# Refining a nanobody against a ComFB family protein

The target is a late competence development ComFB family protein from Thermithiobacillus.

Target sequence: MEFENVHNYFEHLVFNQVRKQLQDVSQDFCEDVACVALNSLPPRYVRQSVDLLFYMSIEESKEMEGRVEAAVTQAIEYVSTRMRDREGI

Starting nanobody, numbered sequentially along the chain: QVQLVESGGGLVQAGGSLRLSCAASGRTLSKYLIGWFRQAPGKEREFVAAIIWSDGTTYYADSVKGRFTISRDNAKNTVYLQMNSLKPEDTAVYYCAAAEGGYGSIYNAFTWTYWGQGTQVTVSS

Predicted structure:
């Protein structure tokens, strides 16, 4: 029994936002941001199904996009502050 | 994992036709929606057409209905966009995209997970 079609809904959405918001930064920084952003979003696991692609209006989809964008923006700020604190030691 | 490669773009006269191809690498396309977006300079990506791989159901933006036809070839893992009666307004970079399952709207590019690199279509007067 395999579980290849069960995944976290937000993963690709967060990864795309990290790529959009960050350029010319280290891979480690981007990964830390992605983890913080994913952990700040509610757990949402889905079974892959094309039918789900039709369950949101365009307006609901844009609201979700805004939530993911904000989570990544806040994660960048958090990780940046944490790195400066470590360097200040 | 799905990789998408577009081809078939180019320069064409208004009223002409062009066929775009999107070759997909992946064994499980049956669980995907495959489609096309386009982006003119200074504008956001705009939904053009989509096909549900498993059953062939198609969707079109109002601006292209009756002129564009999306289709698929199961044996080649390829999606086609036949563009007829082309207008200068159709000039854009055309992107192939794939959406895996998950809550969303097919008209929002944000919903689509995998993207090709794009192919330029230019329609001259």
């Amino acid at each position: 029994m395999e579980f290849e079609n069960v995944h976290n809904y937000f993963e690709h959405l967060v990864f795309n936002q990290v790529r959009k918001q960050l350029q010319d930064v280290s891979q480690d920084f981007c990964e830390d941001v992605a983890c913080v952003a994913l952990n700040s979003l509610p757990p949402r696991y889905v079974r892959q199904s094309v039918d789900l692609l039709f369950y949101m209006s365009i307006e609901e989809s844009k609201e979700m996009e805004g939530r993911v964008e904000a989570a990544v923006t806040q994660a960048i700020e958090y990780v940046s502050t944490r790195m400066r604190d470590r360097e200040g030691i | 994992q799905v990789q998408l490669v577009e081809s078939g773009g180019g320069l064409v006269q208004a009223g002409g036709s062009l066929r775009l191809s999107c070759a997909a690498s992946g064994r499980t396309l049956s669980k995907y929606l495959i489609g096309w977006f386009r982006q003119a300079p200074g504008k956001e990506r705009e939904f053009v057409a989509a096909i549900i791989w498993s059953d062939g159901t198609t969707y079109y933006a109002d601006s292209v209905k009756g002129r564009f036809t999306i289709s698929r070839d199961n044996a080649k893992n390829t999606v086609y966009l036949q563009m007829n009666s082309l207008k200068p307004e159709d000039t854009a970079v055309y992107y192939c995209a794939a959406a895996e399952g998950g809550y969303g709207s097919i008209y929002n590019a944000f919903t689509w997970t995998y993207w090709g690199q794009g192919t330029q279509v230019t329609v001259s007067s």

All structures and binding outcomes here come from computed models, not from measurement.

## 1. Y32P

Y32P, in the binder's CDR1, lowers predicted binding relative to the starting design, which is the initial template. Tyr32 only grazes target Val50, yet the proline variant cannot be placed reliably. So marginal a contact does not explain the loss, although proline may strain the loop backbone. The change is discarded.

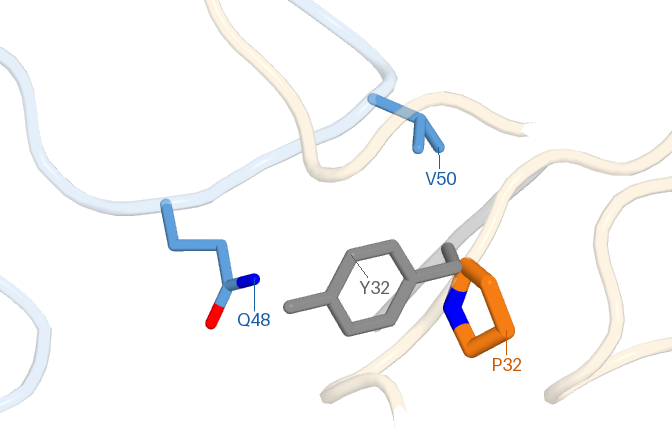
Y32P beside target Gln48 and Val50, with the old side chain in gray, the new one in orange and target residues in blue. The close-ups each come from a single predicted structure, whose polar contacts are dashed; only those that persist from model to model count as bonds in the text.

## 2. Y32S

Y32S likely leaves complex formation about the same. Serine, like tyrosine, only brushes target Val50. Binder Leu33 gains packing against target Phe54, perhaps offsetting the loss of binder Lys31's contact with target Asn5 and binder Glu100's hydrogen bond to target His12. The template is unchanged.

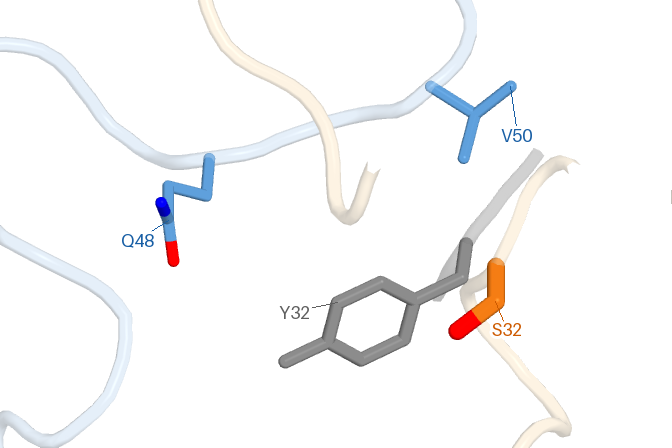
Y32S with target Gln48 and Val50.

## 3. S105N

Predicted binding after S105N, in CDR3, is far better than that of the template. Ser105 merely skims the target, whereas Asn105 hydrogen-bonds to the backbone of target Met56, rests against Ser57 and Ile58, and forms a main-chain hydrogen bond with Leu53. The longer amide side chain plausibly spans a gap that serine cannot.

Elsewhere, binder Phe110 gains packing on target Met64 and binder Thr113 a backbone hydrogen bond to target Asn16, while binder Asn108 stops packing on target Ser61. This variant becomes the template.

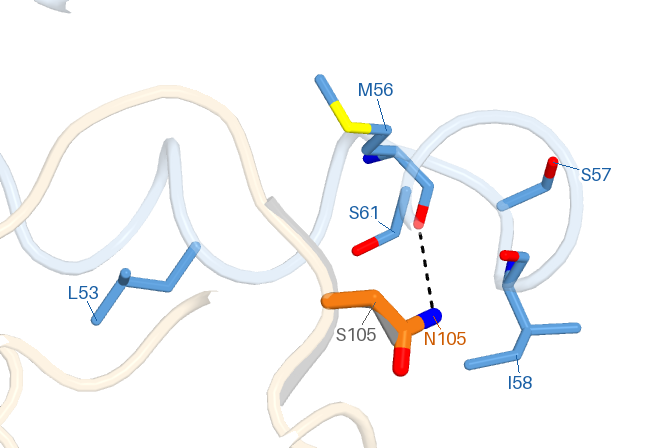
S105N with target Leu53, Met56, Ser57, Ile58 and Ser61.

## 4. Y32S

Versus the template, which now carries Asn105, Y32S is predicted to bind better. Tyr32 lightly touches target Gln48 and Val50, and serine keeps only the latter contact. Binder Glu100 again loses its hydrogen bond to target His12. These contacts do not explain the gain, but the contrast with step 2 suggests that a change's effect can depend on its background. Ser32 is carried forward.

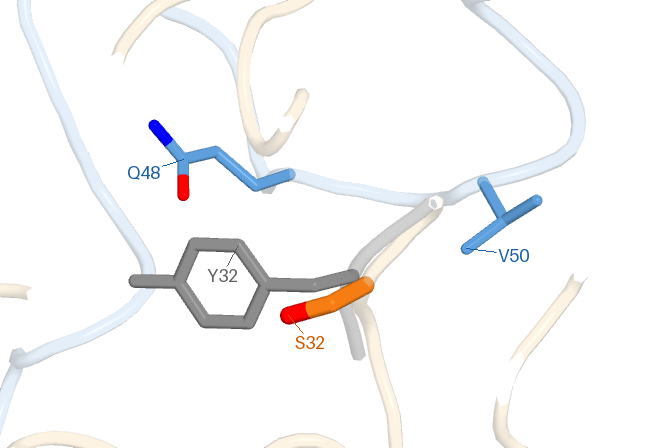
Y32S near target Gln48 and Val50.

## 5. Y103R

The Y103R substitution in CDR3 greatly reduces predicted affinity. Tyr103 lies against target Tyr9, Val46, Leu52 and Tyr55 and makes a backbone hydrogen bond to Tyr9. With arginine, no dependable binding geometry emerges. A flexible, charged side chain is probably a poor substitute for an aromatic ring in this largely hydrophobic patch, and Tyr103 stays.

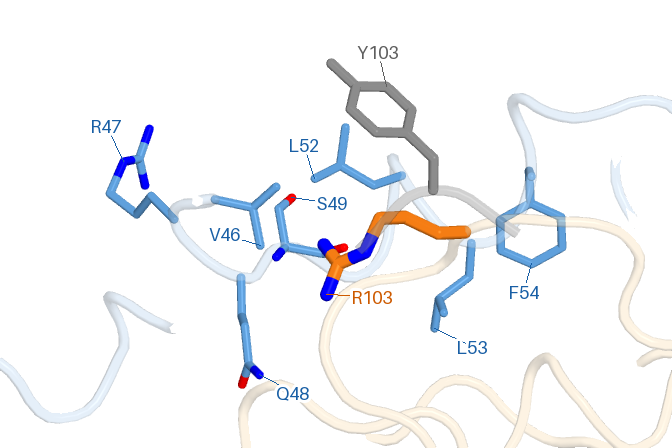
Y103R, overlaid on the template's pose, with target residues including Val46, Gln48, Leu52 and Leu53.

## 6. G102L

G102L, also in CDR3, likely favors complex formation. Glycine has no side chain and scarcely reaches target Tyr9, Leu52 and Leu53. Leucine settles against target Tyr9, Val46 and Gln48, presumably filling vacant space and extending the nonpolar contact made by binder Tyr103. Leu102 joins Ser32 and Asn105 in the template.

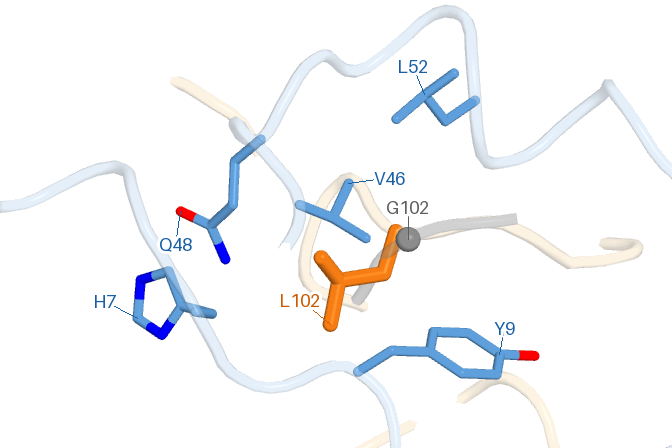
G102L with target His7, Tyr9, Val46, Gln48 and Leu52.

## 7. F110Y

F110Y in the binder's CDR3 sends predicted binding far below that of the template. Phe110 sits against the target's helical residues Leu13, Met64, Glu65 and Val68, whereas the tyrosine variant finds no convincing placement. The added hydroxyl may crowd this mostly nonpolar site or be buried without a partner. Phe110 is retained.

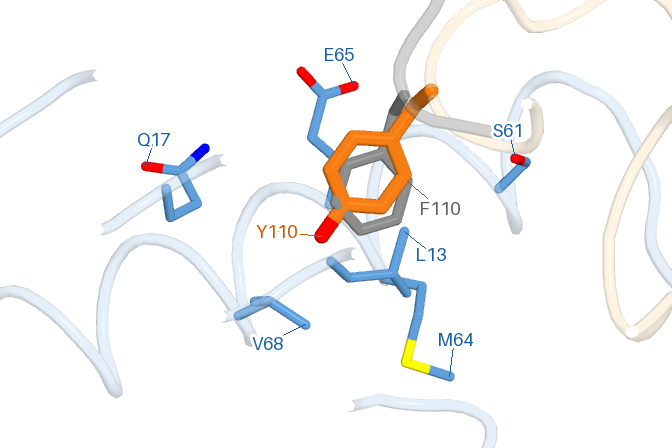
F110Y with target residues including Leu13, Met64, Glu65 and Val68.

## 8. I106E

I106E likely disfavors complex formation, and strongly so. Ile106 of CDR3 packs against target Leu53 and Phe54, and with glutamate the binder's position becomes uncertain. Burying a carboxylate against these hydrophobic side chains would probably cost it its hydration with nothing in return. The change is discarded.

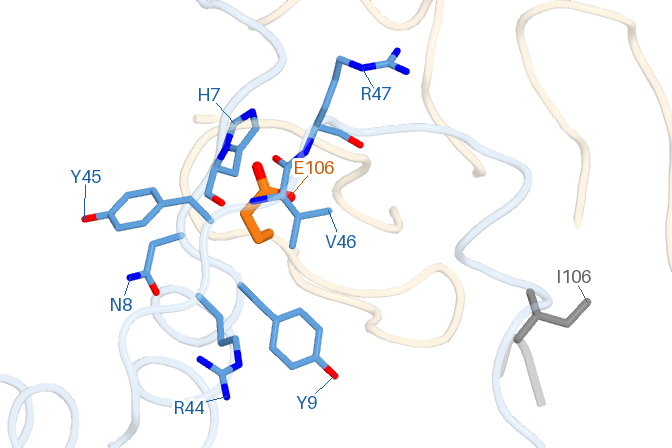
I106E, overlaid on the template's pose, with target His7 to Tyr9 and Arg44 to Arg47.

## 9. N108E

Modeled binding after N108E, in CDR3, is far worse than that of the template. Asn108 leans on target Ile58 and hydrogen-bonds to Ser61 and Glu65. Glutamate instead touches Ser61 and forms a salt bridge with target Lys62, but brings its negative charge close to Glu65.

Binder Asn105 also loses its packing on target Ile58, while binder Ile106 gains a main-chain bond with target Leu53. The lost contacts and charge repulsion appear to outweigh the salt bridge, and Asn108 stays.

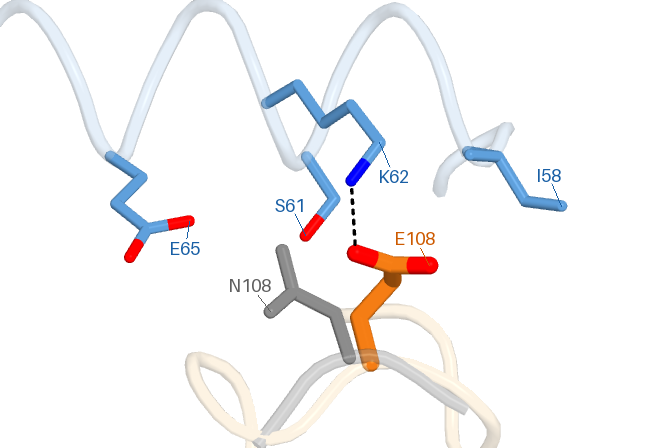
N108E with target Ile58, Ser61, Lys62 and Glu65.

## 10. G104D

Versus the template, G104D is expected to bind far worse. Gly104 of CDR3 makes main-chain hydrogen bonds with target Leu52, Tyr55 and Met56. Aspartate loses the Leu52 bond, though it hydrogen-bonds to target Tyr9 and Ser61 and packs against Tyr9 and Met56.

Binder Tyr59, Ile106 and Tyr107 gain contacts, but binder Lys31, Ala99 and Gly101 lose theirs with target Asn5, Leu53 and Ser49, respectively. Accommodating a charged side chain probably distorts a close backbone fit. Glycine is kept.

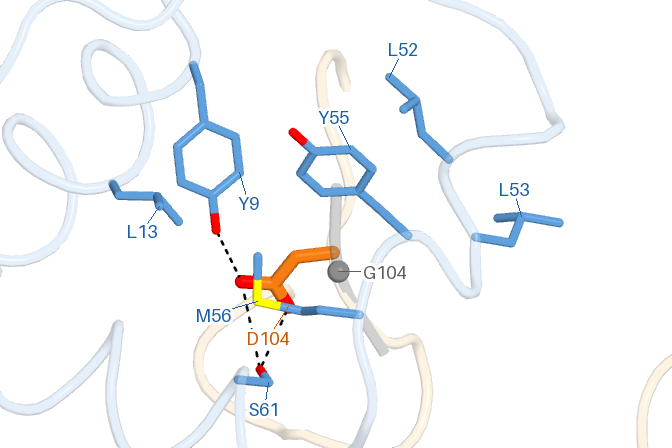
G104D with target residues including Tyr9, Leu52, Tyr55, Met56 and Ser61.

## 11. F110L

The F110L substitution sharply reduces predicted affinity. Phenylalanine's packing on target Leu13, Met64, Glu65 and Val68 gives way to a complex that cannot be modeled with confidence. Leucine is hydrophobic, but smaller and not flat. Together with step 7, this suggests that the site needs both the shape and the nonpolar edge of a phenyl ring. The template stands.

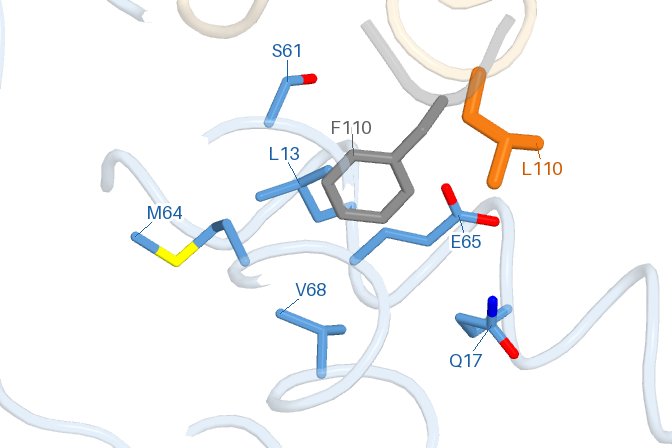
F110L with target residues including Leu13, Met64, Glu65 and Val68.

## 12. N108Y

The N108Y variant, built from the template, is predicted to be the weaker binder. Tyrosine lies along target Ser61, Lys62 and Glu65 and still hydrogen-bonds to Glu65, but gives up asparagine's Ile58 packing and Ser61 hydrogen bond. Gains elsewhere, including a hydrogen bond from binder Arg27 to target His7, apparently do not compensate. The change is dropped.

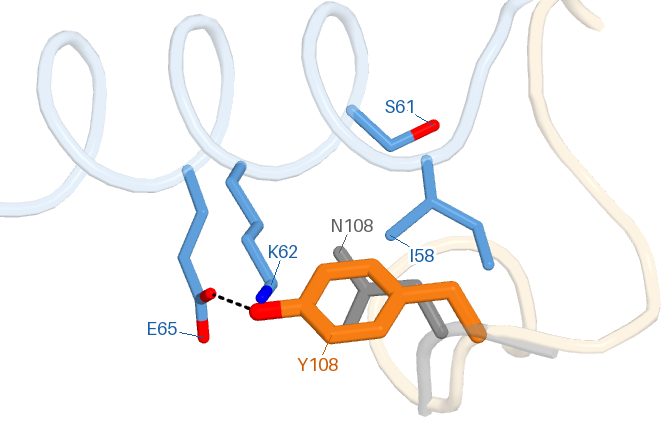
N108Y with target Ile58, Ser61, Lys62 and Glu65.

## 13. A99S

A99S in the binder's CDR3 brings computed binding steeply down from the template. Ala99 rests against target Leu53, whereas serine holds no stable target contact. Binder Lys31 and Leu102 lose their packing on target Asn5 and Val46, respectively, although binder Ile106 gains a main-chain bond with Leu53. Even a small hydroxyl seems to upset this nonpolar contact, and Ala99 stays.

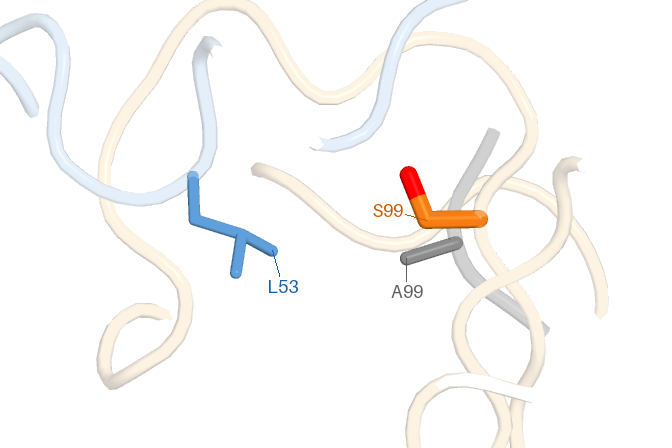
A99S with target Leu53.

## 14. N108R

N108R likely disfavors complex formation by a wide margin. Arginine forms a salt bridge with target Glu65 and lies against Ser61 and Lys62, but lacks asparagine's Ile58 contact and Ser61 hydrogen bond.

The binder shifts on the target. Its Glu100 pairs with target Arg19 and its Tyr103 reaches target His7 and His12, while its Lys31, Tyr59 and Ala99 lose their packing. Complementary charge seems unable to rescue a side chain too long for the site. The template is unchanged.

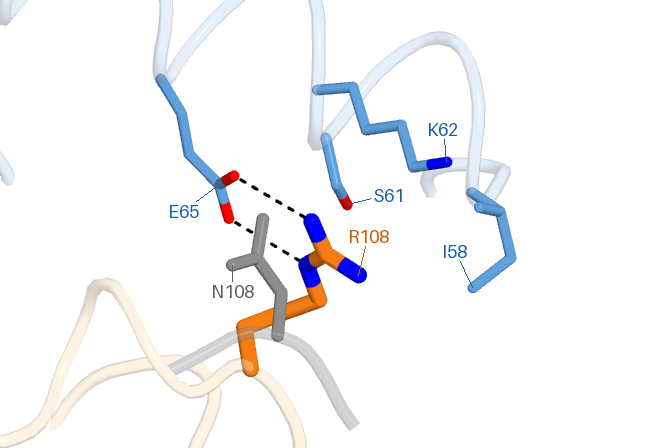
N108R with target Ile58, Ser61, Lys62 and Glu65.

## 15. G101Q

Predicted binding after G101Q, in CDR3, is far worse than that of the template. Glycine's main-chain hydrogen bond with target Ser49 is replaced by glancing contacts with His7 and His12. Binder Leu102 leaves target Tyr9 and Val46 for Leu53, which also gains contacts with binder Tyr59 and Ile106 but loses binder Ala99. The added side chain probably forces the loop to rearrange, and Gly101 is retained.

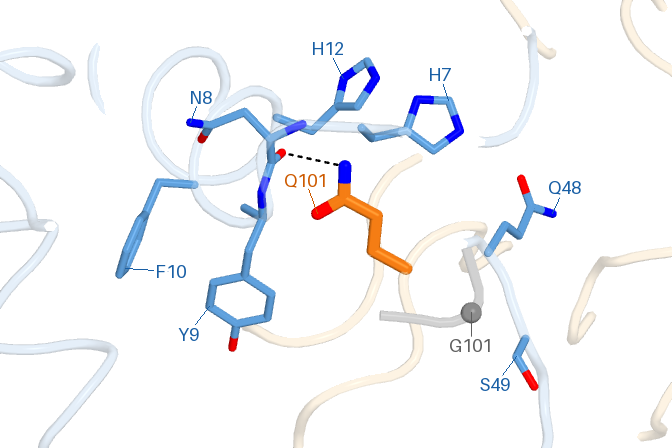
G101Q with target residues including His7, Tyr9, His12 and Ser49.

## 16. N108W

Versus the template, N108W is predicted to bind far worse. Where asparagine engages target Ile58, Ser61 and Glu65, tryptophan yields no trustworthy arrangement of the complex. Like glutamate, tyrosine and arginine, it is larger than asparagine, which suggests that this site prefers a compact polar residue. The change is discarded.

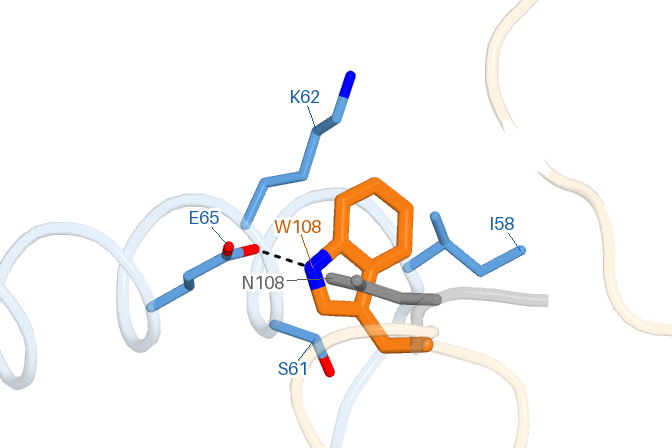
N108W with target Ile58, Ser61, Lys62 and Glu65.

## The resulting design and the target's preferences

The best design is Y32S/G102L/S105N. It is predicted to bind far better than the starting nanobody, with moderate confidence in the modeled interface.

Final sequence: QVQLVESGGGLVQAGGSLRLSCAASGRTLSKSLIGWFRQAPGKEREFVAAIIWSDGTTYYADSVKGRFTISRDNAKNTVYLQMNSLKPEDTAVYYCAAAEGLYGNIYNAFTWTYWGQGTQVTVSS

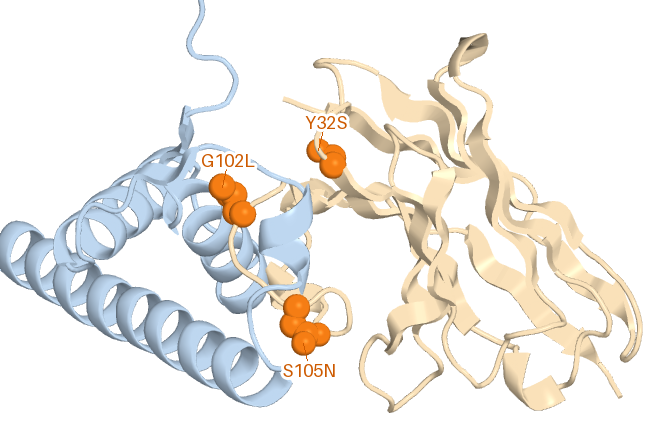
The final complex, with the target in pale blue, the binder in pale orange and the Y32S/G102L/S105N side chains as orange spheres.

The predictions favor an interface carried by CDR3, whose backbone pairs with the target between Ser49 and Met56. This pairing is best served by glycine at binder positions 101 and 104 and asparagine at 105. Around it, they favor closely fitted hydrophobic side chains: binder Leu102 and Tyr103 against target Tyr9 and Val46, Ala99 against target Leu53, Ile106 against target Leu53 and Phe54, and Phe110 against target Leu13, Met64 and Val68. Binder position 108 does best with a compact, neutral amide that bonds to target Ser61 and Glu65. Serine at the peripheral position 32 helps in the Asn105 background.

The same predictions argue against proline at 32, added charge or polarity at 99, 103, 106 and 110, loss of the ring at 110, and larger residues at 101, 104 and 108, even when these bring new hydrogen bonds or salt bridges.